Changing a minibinder against a Vibrio peptidase M15A domain protein

The target is a Peptidase M15A C-terminal domain-containing protein from Vibrio: MTRNSQLIEKLINWHKQIHPDYCGSNTPSADSKSQLDDLVFHILKPLEEQFNEVIISYGFNSSELNRYVQRVNPRDTGPREDQHAASELNLAGNRICIRDGAACDLWVKGFEHKMHLVAKFITEHLPFDRLYYYGNDRPIHISFGPEHSRYIQYRRTRTDGKRVLGKVIKLAEASDYFASLD

The starting binder is a 64-residue minibinder: MSDRERLLDLYRRFRSADDPFAQKRAELMLEQMEFYGGRPSPRRLRRMVSANASALAAFLRSAR

The two are predicted to dock like this:
Amino acid sequence: MTRNSQLIEKLINWHKQIHPDYCGSNTPSADSKSQLDDLVFHILKPLEEQFNEVIISYGFNSSELNRYVQRVNPRDTGPREDQHAASELNLAGNRICIRDGAACDLWVKGFEHKMHLVAKFITEHLPFDRLYYYGNDRPIHISFGPEHSRYIQYRRTRTDGKRVLGKVIKLAEASDYFASLD
Amino acid sequence: MSDRERLLDLYRRFRSADDPFAQKRAELMLEQMEFYGGRPSPRRLRRMVSANASALAAFLRSAR
């Protein structure tokens, strides 16, 4: 199995550990698979080449998995721009996520307490779409999509699991911002 | 200029840079082309061009 295929499997199978009671499938549509391939090629593989093994803490949501997560943990389902559902359609045939692309939440092995270094590299070198940063000790939310907006936002997760939106970090300031978190 | 020609130009620009990140990007571009058997669809080519043009802009910005 190629490394690309192994990373795709990580993006699809992330739910098996986190949601062991989910009995459905999590197979991406052809369009969603295409978006996941791009996320792997332009974000995940460069990260592994620069640092170490990427660990996916939250990955792809098929329509069925998205509905399950909404039932059991609604704070784990993001807003319409969250891109974990990629191009998946709801039961009414409408896009779950209105923004094209795919996303995951990730760690890098050996960097579990210095994720600012991973974020810094992403903002300096990679054609990402959106990056949500939760702190040096937290996984990063990262997406790849056709807009390549390089949108960066600090976020906080409260003890009750609610996400609090923080500062939007200008791309020109990102390197200094993440370096200051040493 | 076709998307295939644009992609080749991007590859050459990364390949010719004296920078390890640019060299790694060029290697990734070859790997992605091989993944599609050297014949990506027109939509796929446009996405590859868009992504690597964005990466080049970031590289040139960081080189200043």
């Amino acid at each position: 199995m190629t490394r690309n295929s192994q990373l795709i499997e990580k993006l699809i199978n992330w739910h098996k550990q986190i949601h062991p009671d989910y009995c459905g499938s999590n197979t991406p549509s052809a369009d969603s698979k295409s978006q996941l391939d791009d996320l792997v090629f332009h974000i995940l593989k460069p990260l592994e080449e620069q640092f170490n093994e990427v660990i996916i803490s939250y990955g792809f949501n098929s329509s069925e998995l998205n509905r399950y997560v909404q039932r059991v943990n609604p704070r784990d389902t993001g807003p319409r721009e969250d891109q974990h559902a990629a191009s998946e359609l709801n039961l009414a045939g409408n896009r779950i996520c209105i923004r094209d692309g795919a996303a995951c939440d990730l760690w890098v092995k050996g960097f579990e307490h210095k994720m600012h270094l991973v974020a810094k590299f992403i903002t300096e070198h990679l054609p990402f779409d959106r990056l949500y940063y939760y702190g040096n000790d937290r996984p990063i939310h990262i997406s790849f999509g056709p807009e390549h907006s390089r949108y960066i936002q600090y976020r906080r997760t409260r003890t009750d699991g609610k996400r609090v939106l923080g500062k939007v970090i200008k791309l020109a300031e990102a390197s200094d911002y993440f370096a200051s978190l040493d | 200029m076709s998307d295939r020609e644009r992609l080749l130009d991007l590859y050459r620009r990364f390949r010719s840079a004296d920078d390890p990140f640019a060299q790694k990007r060029a290697e990734l571009m070859l790997e992605q082309m091989e993944f599609y058997g050297g014949r990506p669809s027109p939509r796929r080519l446009r996405r590859m061009v868009s992504a690597n043009a964005s990466a080049l802009a970031a590289f040139l910005r960081s080189a200043r």

All structures and binding outcomes here are computed, and none comes from an experiment.

The binder's second helix lies against target Phe41, His42, Lys45 and Glu49 and reaches target Phe121 and His125. Its third helix runs from target Ser34 and Asp38 to the region of target Pro127, Phe144, His148 and Arg150. Every change is made in the binder, and each mutant is compared with the parent sequence, meaning the best design so far.

Problem: How do Arg47 to Tyr, Ser54 to Val and Ala57 to Glu affect the thermodynamic favourability of binding?

Solution: It is predicted to go up, and this mutant becomes the parent sequence. Position 47 trades a salt bridge with target Asp38 for a ring lying against Asp38, Phe144, Gly145, Pro146 and His148. Val54 gives up serine's hydrogen bonding to target Arg150 but nestles among Pro127, His148 and Arg150, while Glu57 adds a salt bridge to that arginine. Fuller packing and charge pairing may both help.

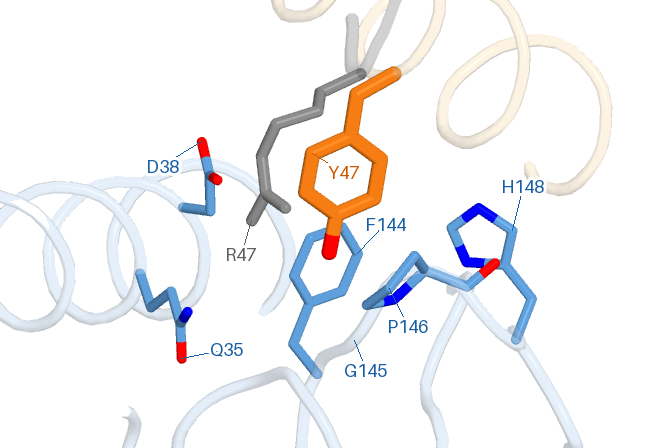
Arg47 to Tyr beside target Asp38, Phe144, Pro146 and His148, with the old side chain gray, the new one orange and target residues blue. These views use one predicted model apiece and draw its polar contacts as dashes; the text follows the consensus of the predictions, so the two can differ.

Problem: With Phe21 to Leu, Arg44 to Met and Ala58 to Ile, is the mutant a stronger or weaker binder than the parent sequence?

Solution: A far weaker one, by prediction. No reliable pose emerges, so only the old contacts offer clues. Methionine cannot keep Arg44's salt bridge to target Asp38, leucine removes the ring against target Phe121 and His125, and isoleucine may crowd that histidine.

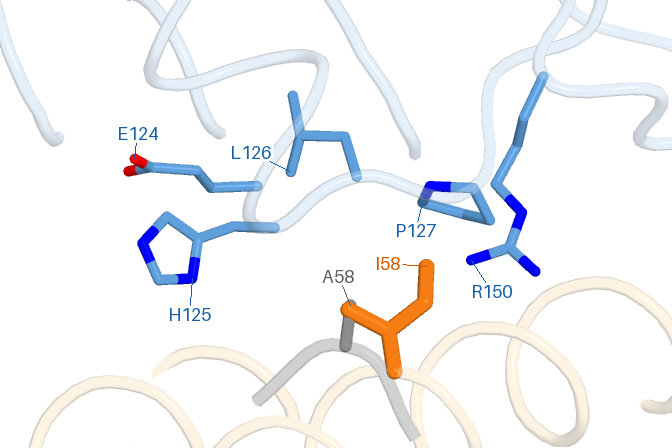
Ala58 to Ile near target His125, Pro127 and Arg150.

Problem: Would Phe21 to Gly and Ala55 to Gly make the binder hold the target any differently?

Solution: Yes, it is expected to bind far more weakly, and its placement is uncertain. Glycine strips away the side chains that met target Phe121, His125 and Pro127, and its flexibility may also loosen both helices.

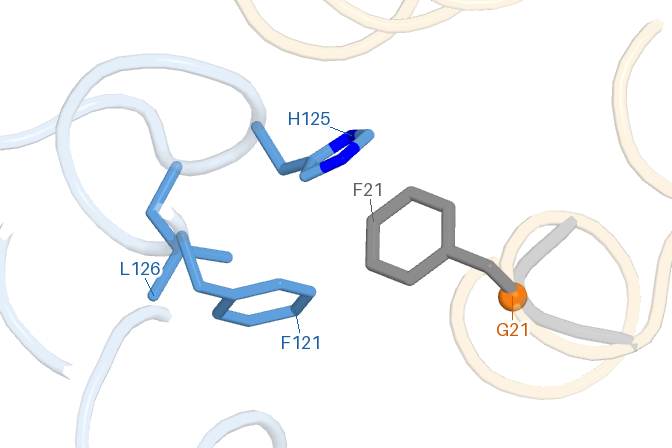
Phe21 to Gly, laid onto the parent pose, with target Phe121, His125 and Leu126.

Problem: What do Phe35 to Lys and Tyr47 to Lys do to the bound state?

Solution: It is predicted to be greatly destabilised, with no dependable pose. In the parent sequence, Phe35 covers target Asp37 and Phe41, and Tyr47 rests on the target loop around Pro146. Flexible, charged lysines are probably poor substitutes for these broad rings.

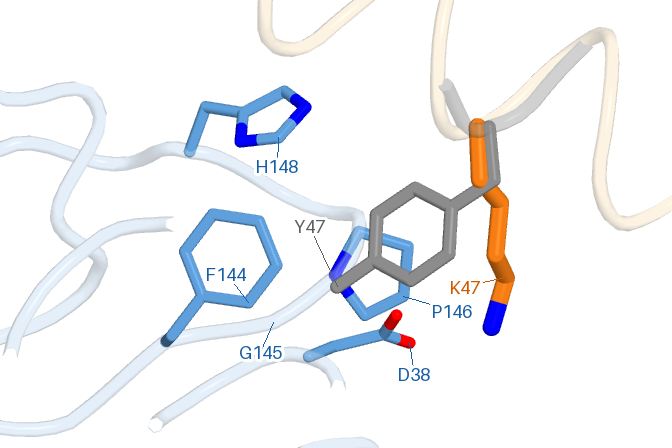
Tyr47 to Lys, laid onto the parent pose, with target Asp38, Phe144 and Pro146.

Problem: How does the favourability of binding respond to Glu31 to Asn, Phe35 to Tyr and Tyr47 to Phe?

Solution: It falls sharply in the prediction. Neutral Asn31 loses the salt bridge to target Lys45, Tyr35 keeps target Phe41 but exchanges Asp37 for Asn4, and Phe47 retains only target Pro146. Binder Arg25 also loses its hydrogen bond to target His42. Any of these losses could contribute.

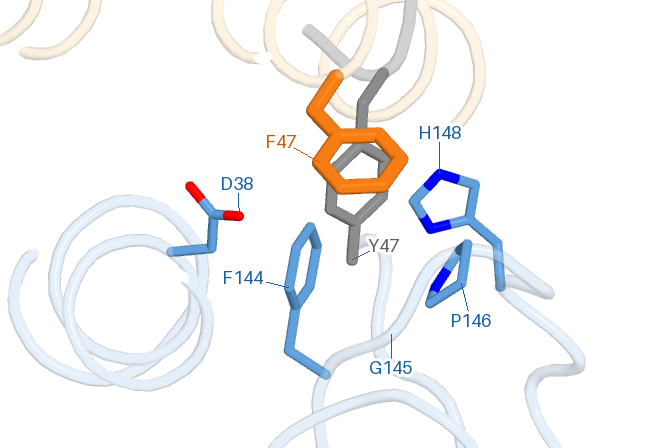
Tyr47 to Phe with target Asp38, Phe144, Pro146 and His148.

Problem: Do Arg25 to Gln and Tyr47 to Arg give a stronger binder or a weaker one?

Solution: A much weaker one is predicted, in a different pose. Position 25 hydrogen-bonds to target Arg150 instead of His42. Arg47 pairs with target Glu147 but sits near the like charge of target Arg99. These new contacts apparently fail to make up for the original arrangement.

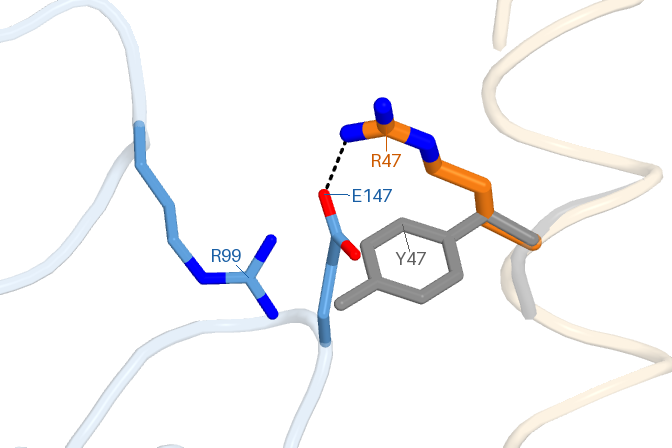
Tyr47 to Arg, with the old binder laid onto the new pose, near target Arg99 and Glu147.

Problem: Would Glu31 to Asp and Tyr47 to Phe alter binding?

Solution: Yes, modelled binding is far weaker. Asp31 still pairs with target Lys45, whereas Phe47 again keeps only target Pro146. This suggests that tyrosine's hydroxyl helps seat the ring, although the shorter acid may share the blame.

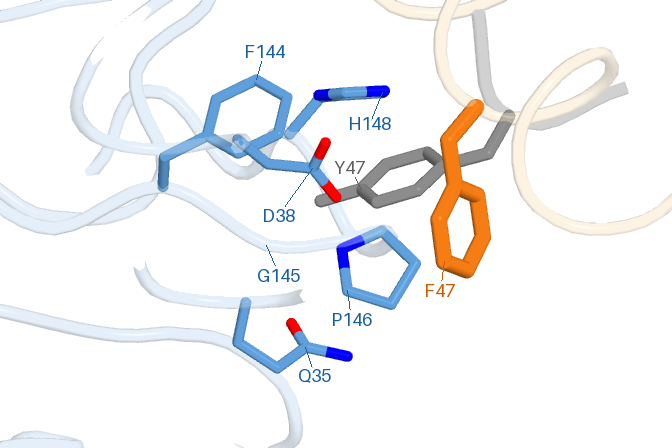
Tyr47 to Phe among target Gln35, Asp38, Gly145 and Pro146.

Problem: How would you describe the impact of Leu28 to Met and Glu57 to Tyr on the bound state?

Solution: The computed bound state is heavily destabilised, and its geometry cannot be trusted. Tyrosine lacks the charge that paired Glu57 with target Arg150, and methionine may fit target Lys45 and Pro46 less well than branched leucine.

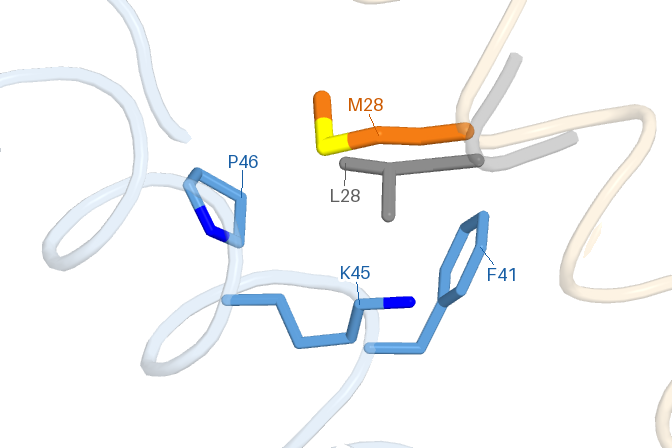
Leu28 to Met beside target Phe41, Lys45 and Pro46.

Problem: How is the favourability of binding affected by Lys24 to Arg and Phe35 to Tyr?

Solution: It is predicted to be about the same, and the parent sequence stays. Arg24 replaces a hydrogen bond to the backbone of target Glu49 with packing and a salt bridge to that residue. Tyr35 still covers target Asp37 and Phe41 and adds hydrogen bonds to Lys33 and Asp37. Such polar contacts may only repay the cost of displacing water.

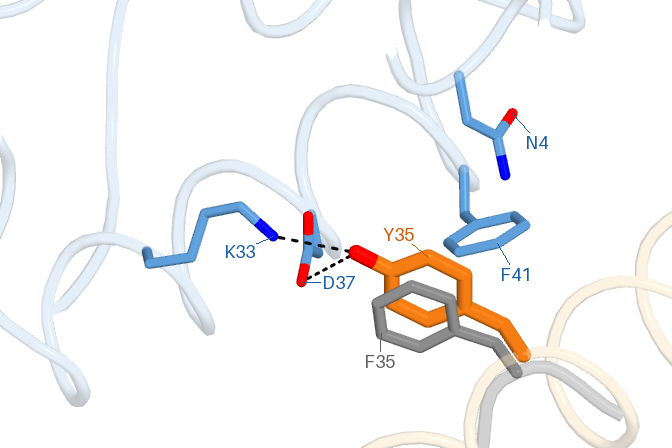
Phe35 to Tyr with target Asn4, Lys33, Asp37 and Phe41.

Problem: Is a mutant with Leu28 to Glu, Glu31 to Tyr and Ala55 to His stronger or weaker than the parent sequence?

Solution: Far weaker in predicted binding, with no clear placement on the target. Likely costs include a charge where leucine met target Pro46, the missing acid opposite target Lys45, and extra bulk beside target Pro127.

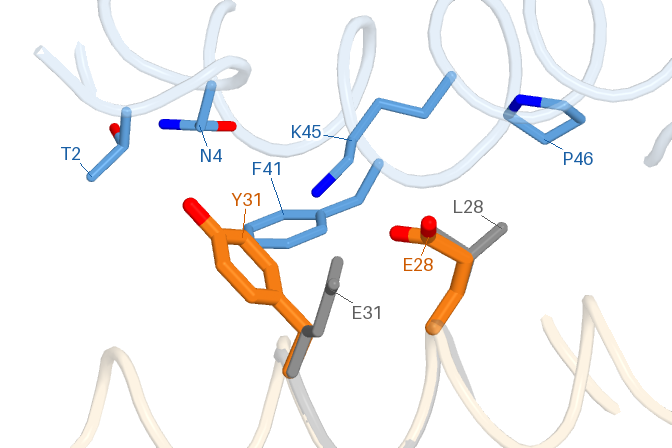
Leu28 to Glu and Glu31 to Tyr, laid onto the parent pose, with target Phe41, Lys45 and Pro46.

Problem: Would Arg39 to Asn and Arg44 to Lys leave the mutant binding any differently?

Solution: Yes, it is predicted to bind more strongly, and it becomes the parent sequence. Lys44 keeps arginine's hydrogen bond to target Ser34 and salt bridge to Asp38, and now also packs against that aspartate, perhaps through a closer fit. Loop position 39 has no lasting target contact before or after, so contacts cannot explain any contribution it makes.

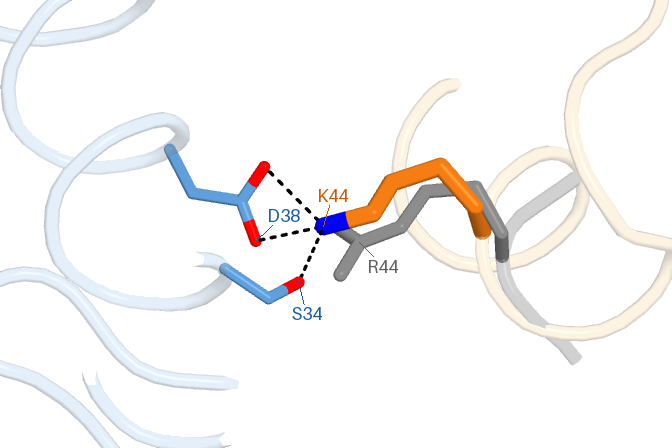
Arg44 to Lys beside target Ser34 and Asp38.

Problem: What happens to the bound state with Arg4 to Ala and Lys24 to Arg?

Solution: It is strongly destabilised in the prediction. Position 4 has no regular target partner either way. Arg24 keeps the salt bridge that Lys24 now makes with target Glu49 but approaches target Lys45, while binder Glu31 nears target Glu49. Repulsion may matter, yet Arg24 is tolerated earlier alongside Tyr35, so an indirect effect of Ala4 is also possible.

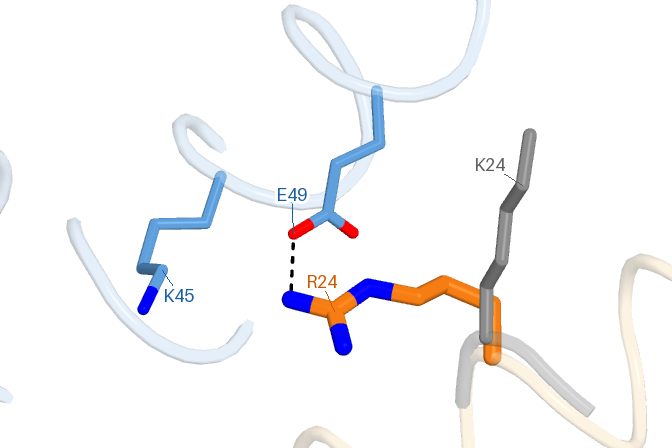
Lys24 to Arg near target Lys45 and Glu49.

Problem: How do Arg25 to Gln, Gln32 to Met and Lys44 to Arg affect the favourability of binding?

Solution: It is computed to drop steeply. Positions 25 and 32 both stop hydrogen-bonding to target His42: Gln25 just grazes target Pro46, and Met32 only packs against target Phe41 and His42. Arg44 keeps its polar contacts but loses packing with target Asp38, and binder Glu57 parts from target Arg150. Leaving His42 without these polar partners is plausibly part of the cost.

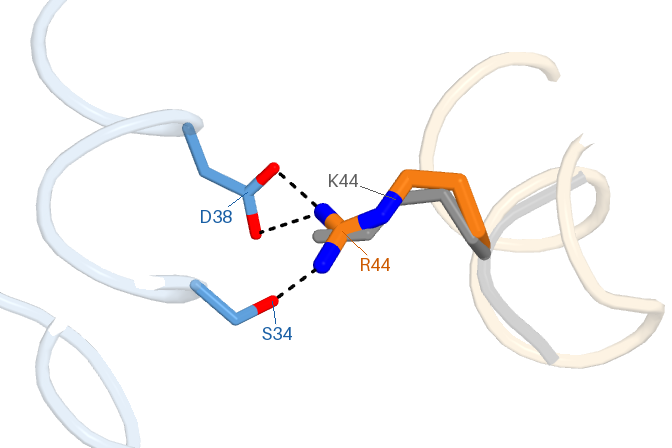
Lys44 to Arg with target Ser34 and Asp38.

Problem: Do Ala51 to Asp, Ala55 to Ile and Glu57 to Pro make a stronger binder or a weaker one?

Solution: A far weaker one, as modelled. Asp51 occupies alanine's spot against target His42 and Phe144 and hydrogen-bonds to His148, but brings its charge close to target Asp38. Ile55 leans more fully on target Pro127. Pro57 loses the salt bridge to target Arg150 and probably distorts the helix, where binder Ser50 and Val54 also lose contacts.

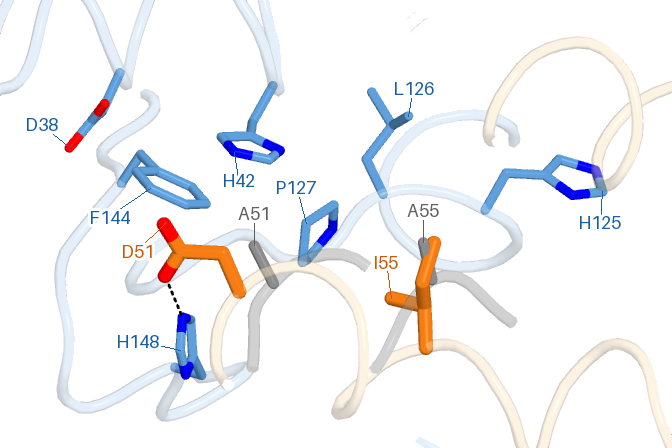
Ala51 to Asp and Ala55 to Ile with target Asp38, His42, Pro127 and Phe144.

Problem: Would Met29 to Asn and Ser50 to Asp make any difference to binding?

Solution: Yes, it is expected to be much weaker. Asp50 merely brushes target His148, to which serine hydrogen-bonds. Position 29 has no persistent target contact in either form, though asparagine, a poorer helix former, could unsettle the binder itself.

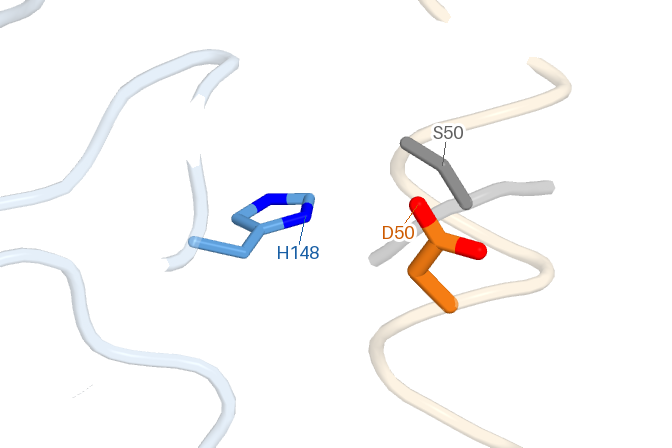
Ser50 to Asp beside target His148.

Problem: How do Phe21 to Leu, Leu28 to Ser and Asn52 to His bear on the bound state?

Solution: It is predicted to be destabilised. Leu21 still meets target Phe121 and His125, and His52 makes fuller contact with target His42. However, small, polar Ser28 leaves target Lys45 and Pro46 and only skims Phe41, while binder Lys24 lets go of target Glu49. These losses seem to outweigh the gain.

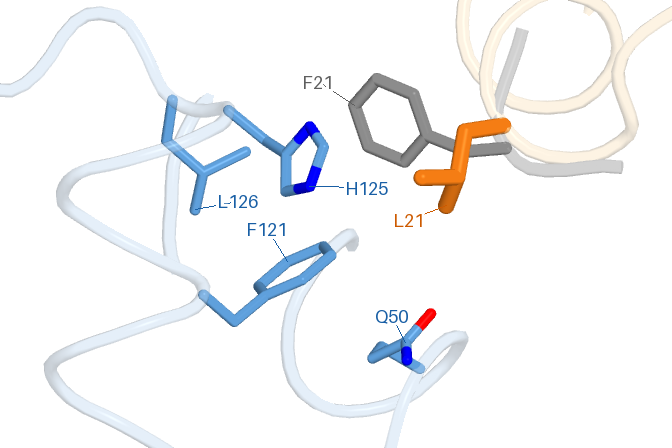
Phe21 to Leu with target Phe121, His125 and Leu126.

Problem: What do Lys44 to Ala and Ala55 to Met do to the favourability of binding?

Solution: It goes far down in the prediction, and the pose shifts. Ala44 cannot reach target Ser34 or Asp38, although binder Arg43 picks up the aspartate. Met55 spreads over target His125, Leu126 and Pro127, and its bulk may displace the binder, whose Phe21, Ala51 and Val54 all lose packing.

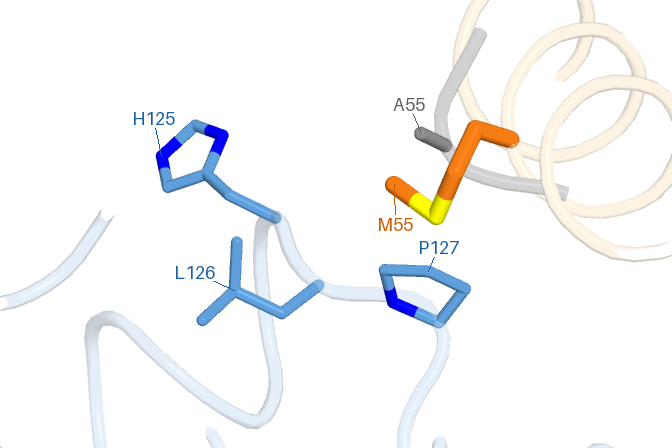
Ala55 to Met with target His125, Leu126 and Pro127.

Problem: Which better describes the mutant with Arg25 to Gln, Glu31 to Asp and Phe35 to Val, a stronger binder or a weaker one?

Solution: A much weaker one is predicted, with no convincing pose. Gln25 may again miss target His42, aspartate has less reach toward target Lys45, and valine probably covers less of target Asp37 and Phe41 than a ring does.

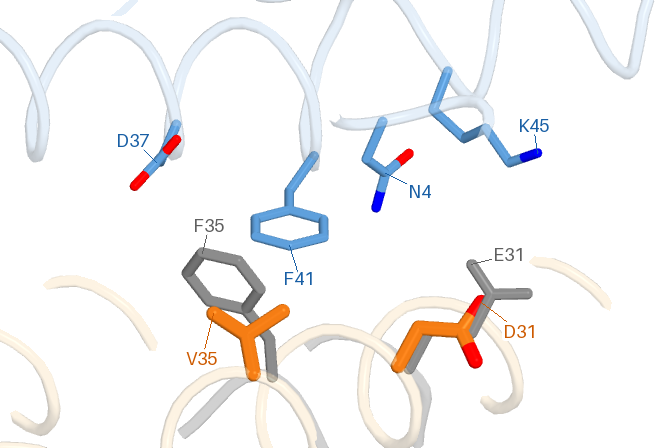
Phe35 to Val and Glu31 to Asp near target Asp37, Phe41 and Lys45.

The best design, predicted to bind far better than the start, carries Arg39 to Asn, Arg44 to Lys, Arg47 to Tyr, Ser54 to Val and Ala57 to Glu: MSDRERLLDLYRRFRSADDPFAQKRAELMLEQMEFYGGNPSPRKLRYMVSANAVALEAFLRSAR

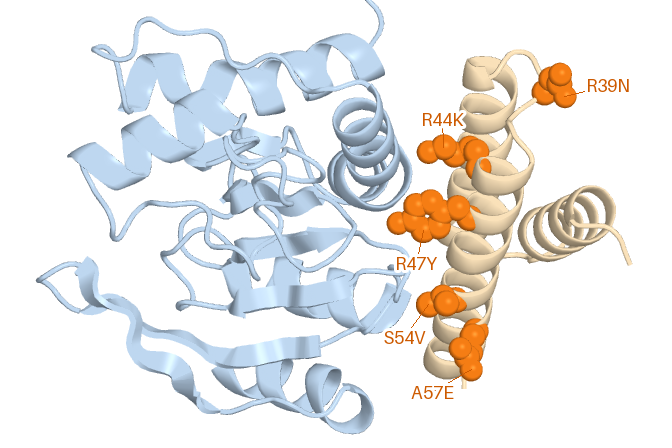
The final complex, with the target pale blue, the binder pale orange and side chains that differ from the start as orange spheres.

Because the changes come in groups, preferences at single positions are inferences. On the binder's third helix, the predictions favour tyrosine at 47, which lies along the target loop and, in the final design, hydrogen-bonds to the backbone of target Gly145. They also favour lysine at 44 for target Ser34 and Asp38, serine at 50 for target His148, valine at 54 for target Pro127, and glutamate at 57 for target Arg150, with small residues at 51, 55 and 58.

On the second helix, they favour hydrophobic side chains at 21 and 28, against target Phe121 and Pro46 respectively, and an aromatic ring at 35 over target Phe41. Around these, binder Arg25 and Gln32 hydrogen-bond to target His42, while binder Lys24 and Glu31 complement target Glu49 and Lys45.

The predictions argue against replacing the binder's Tyr47, even with phenylalanine, putting glycine or proline in these helices, adding charge at packing positions, and enlarging the interface alanines.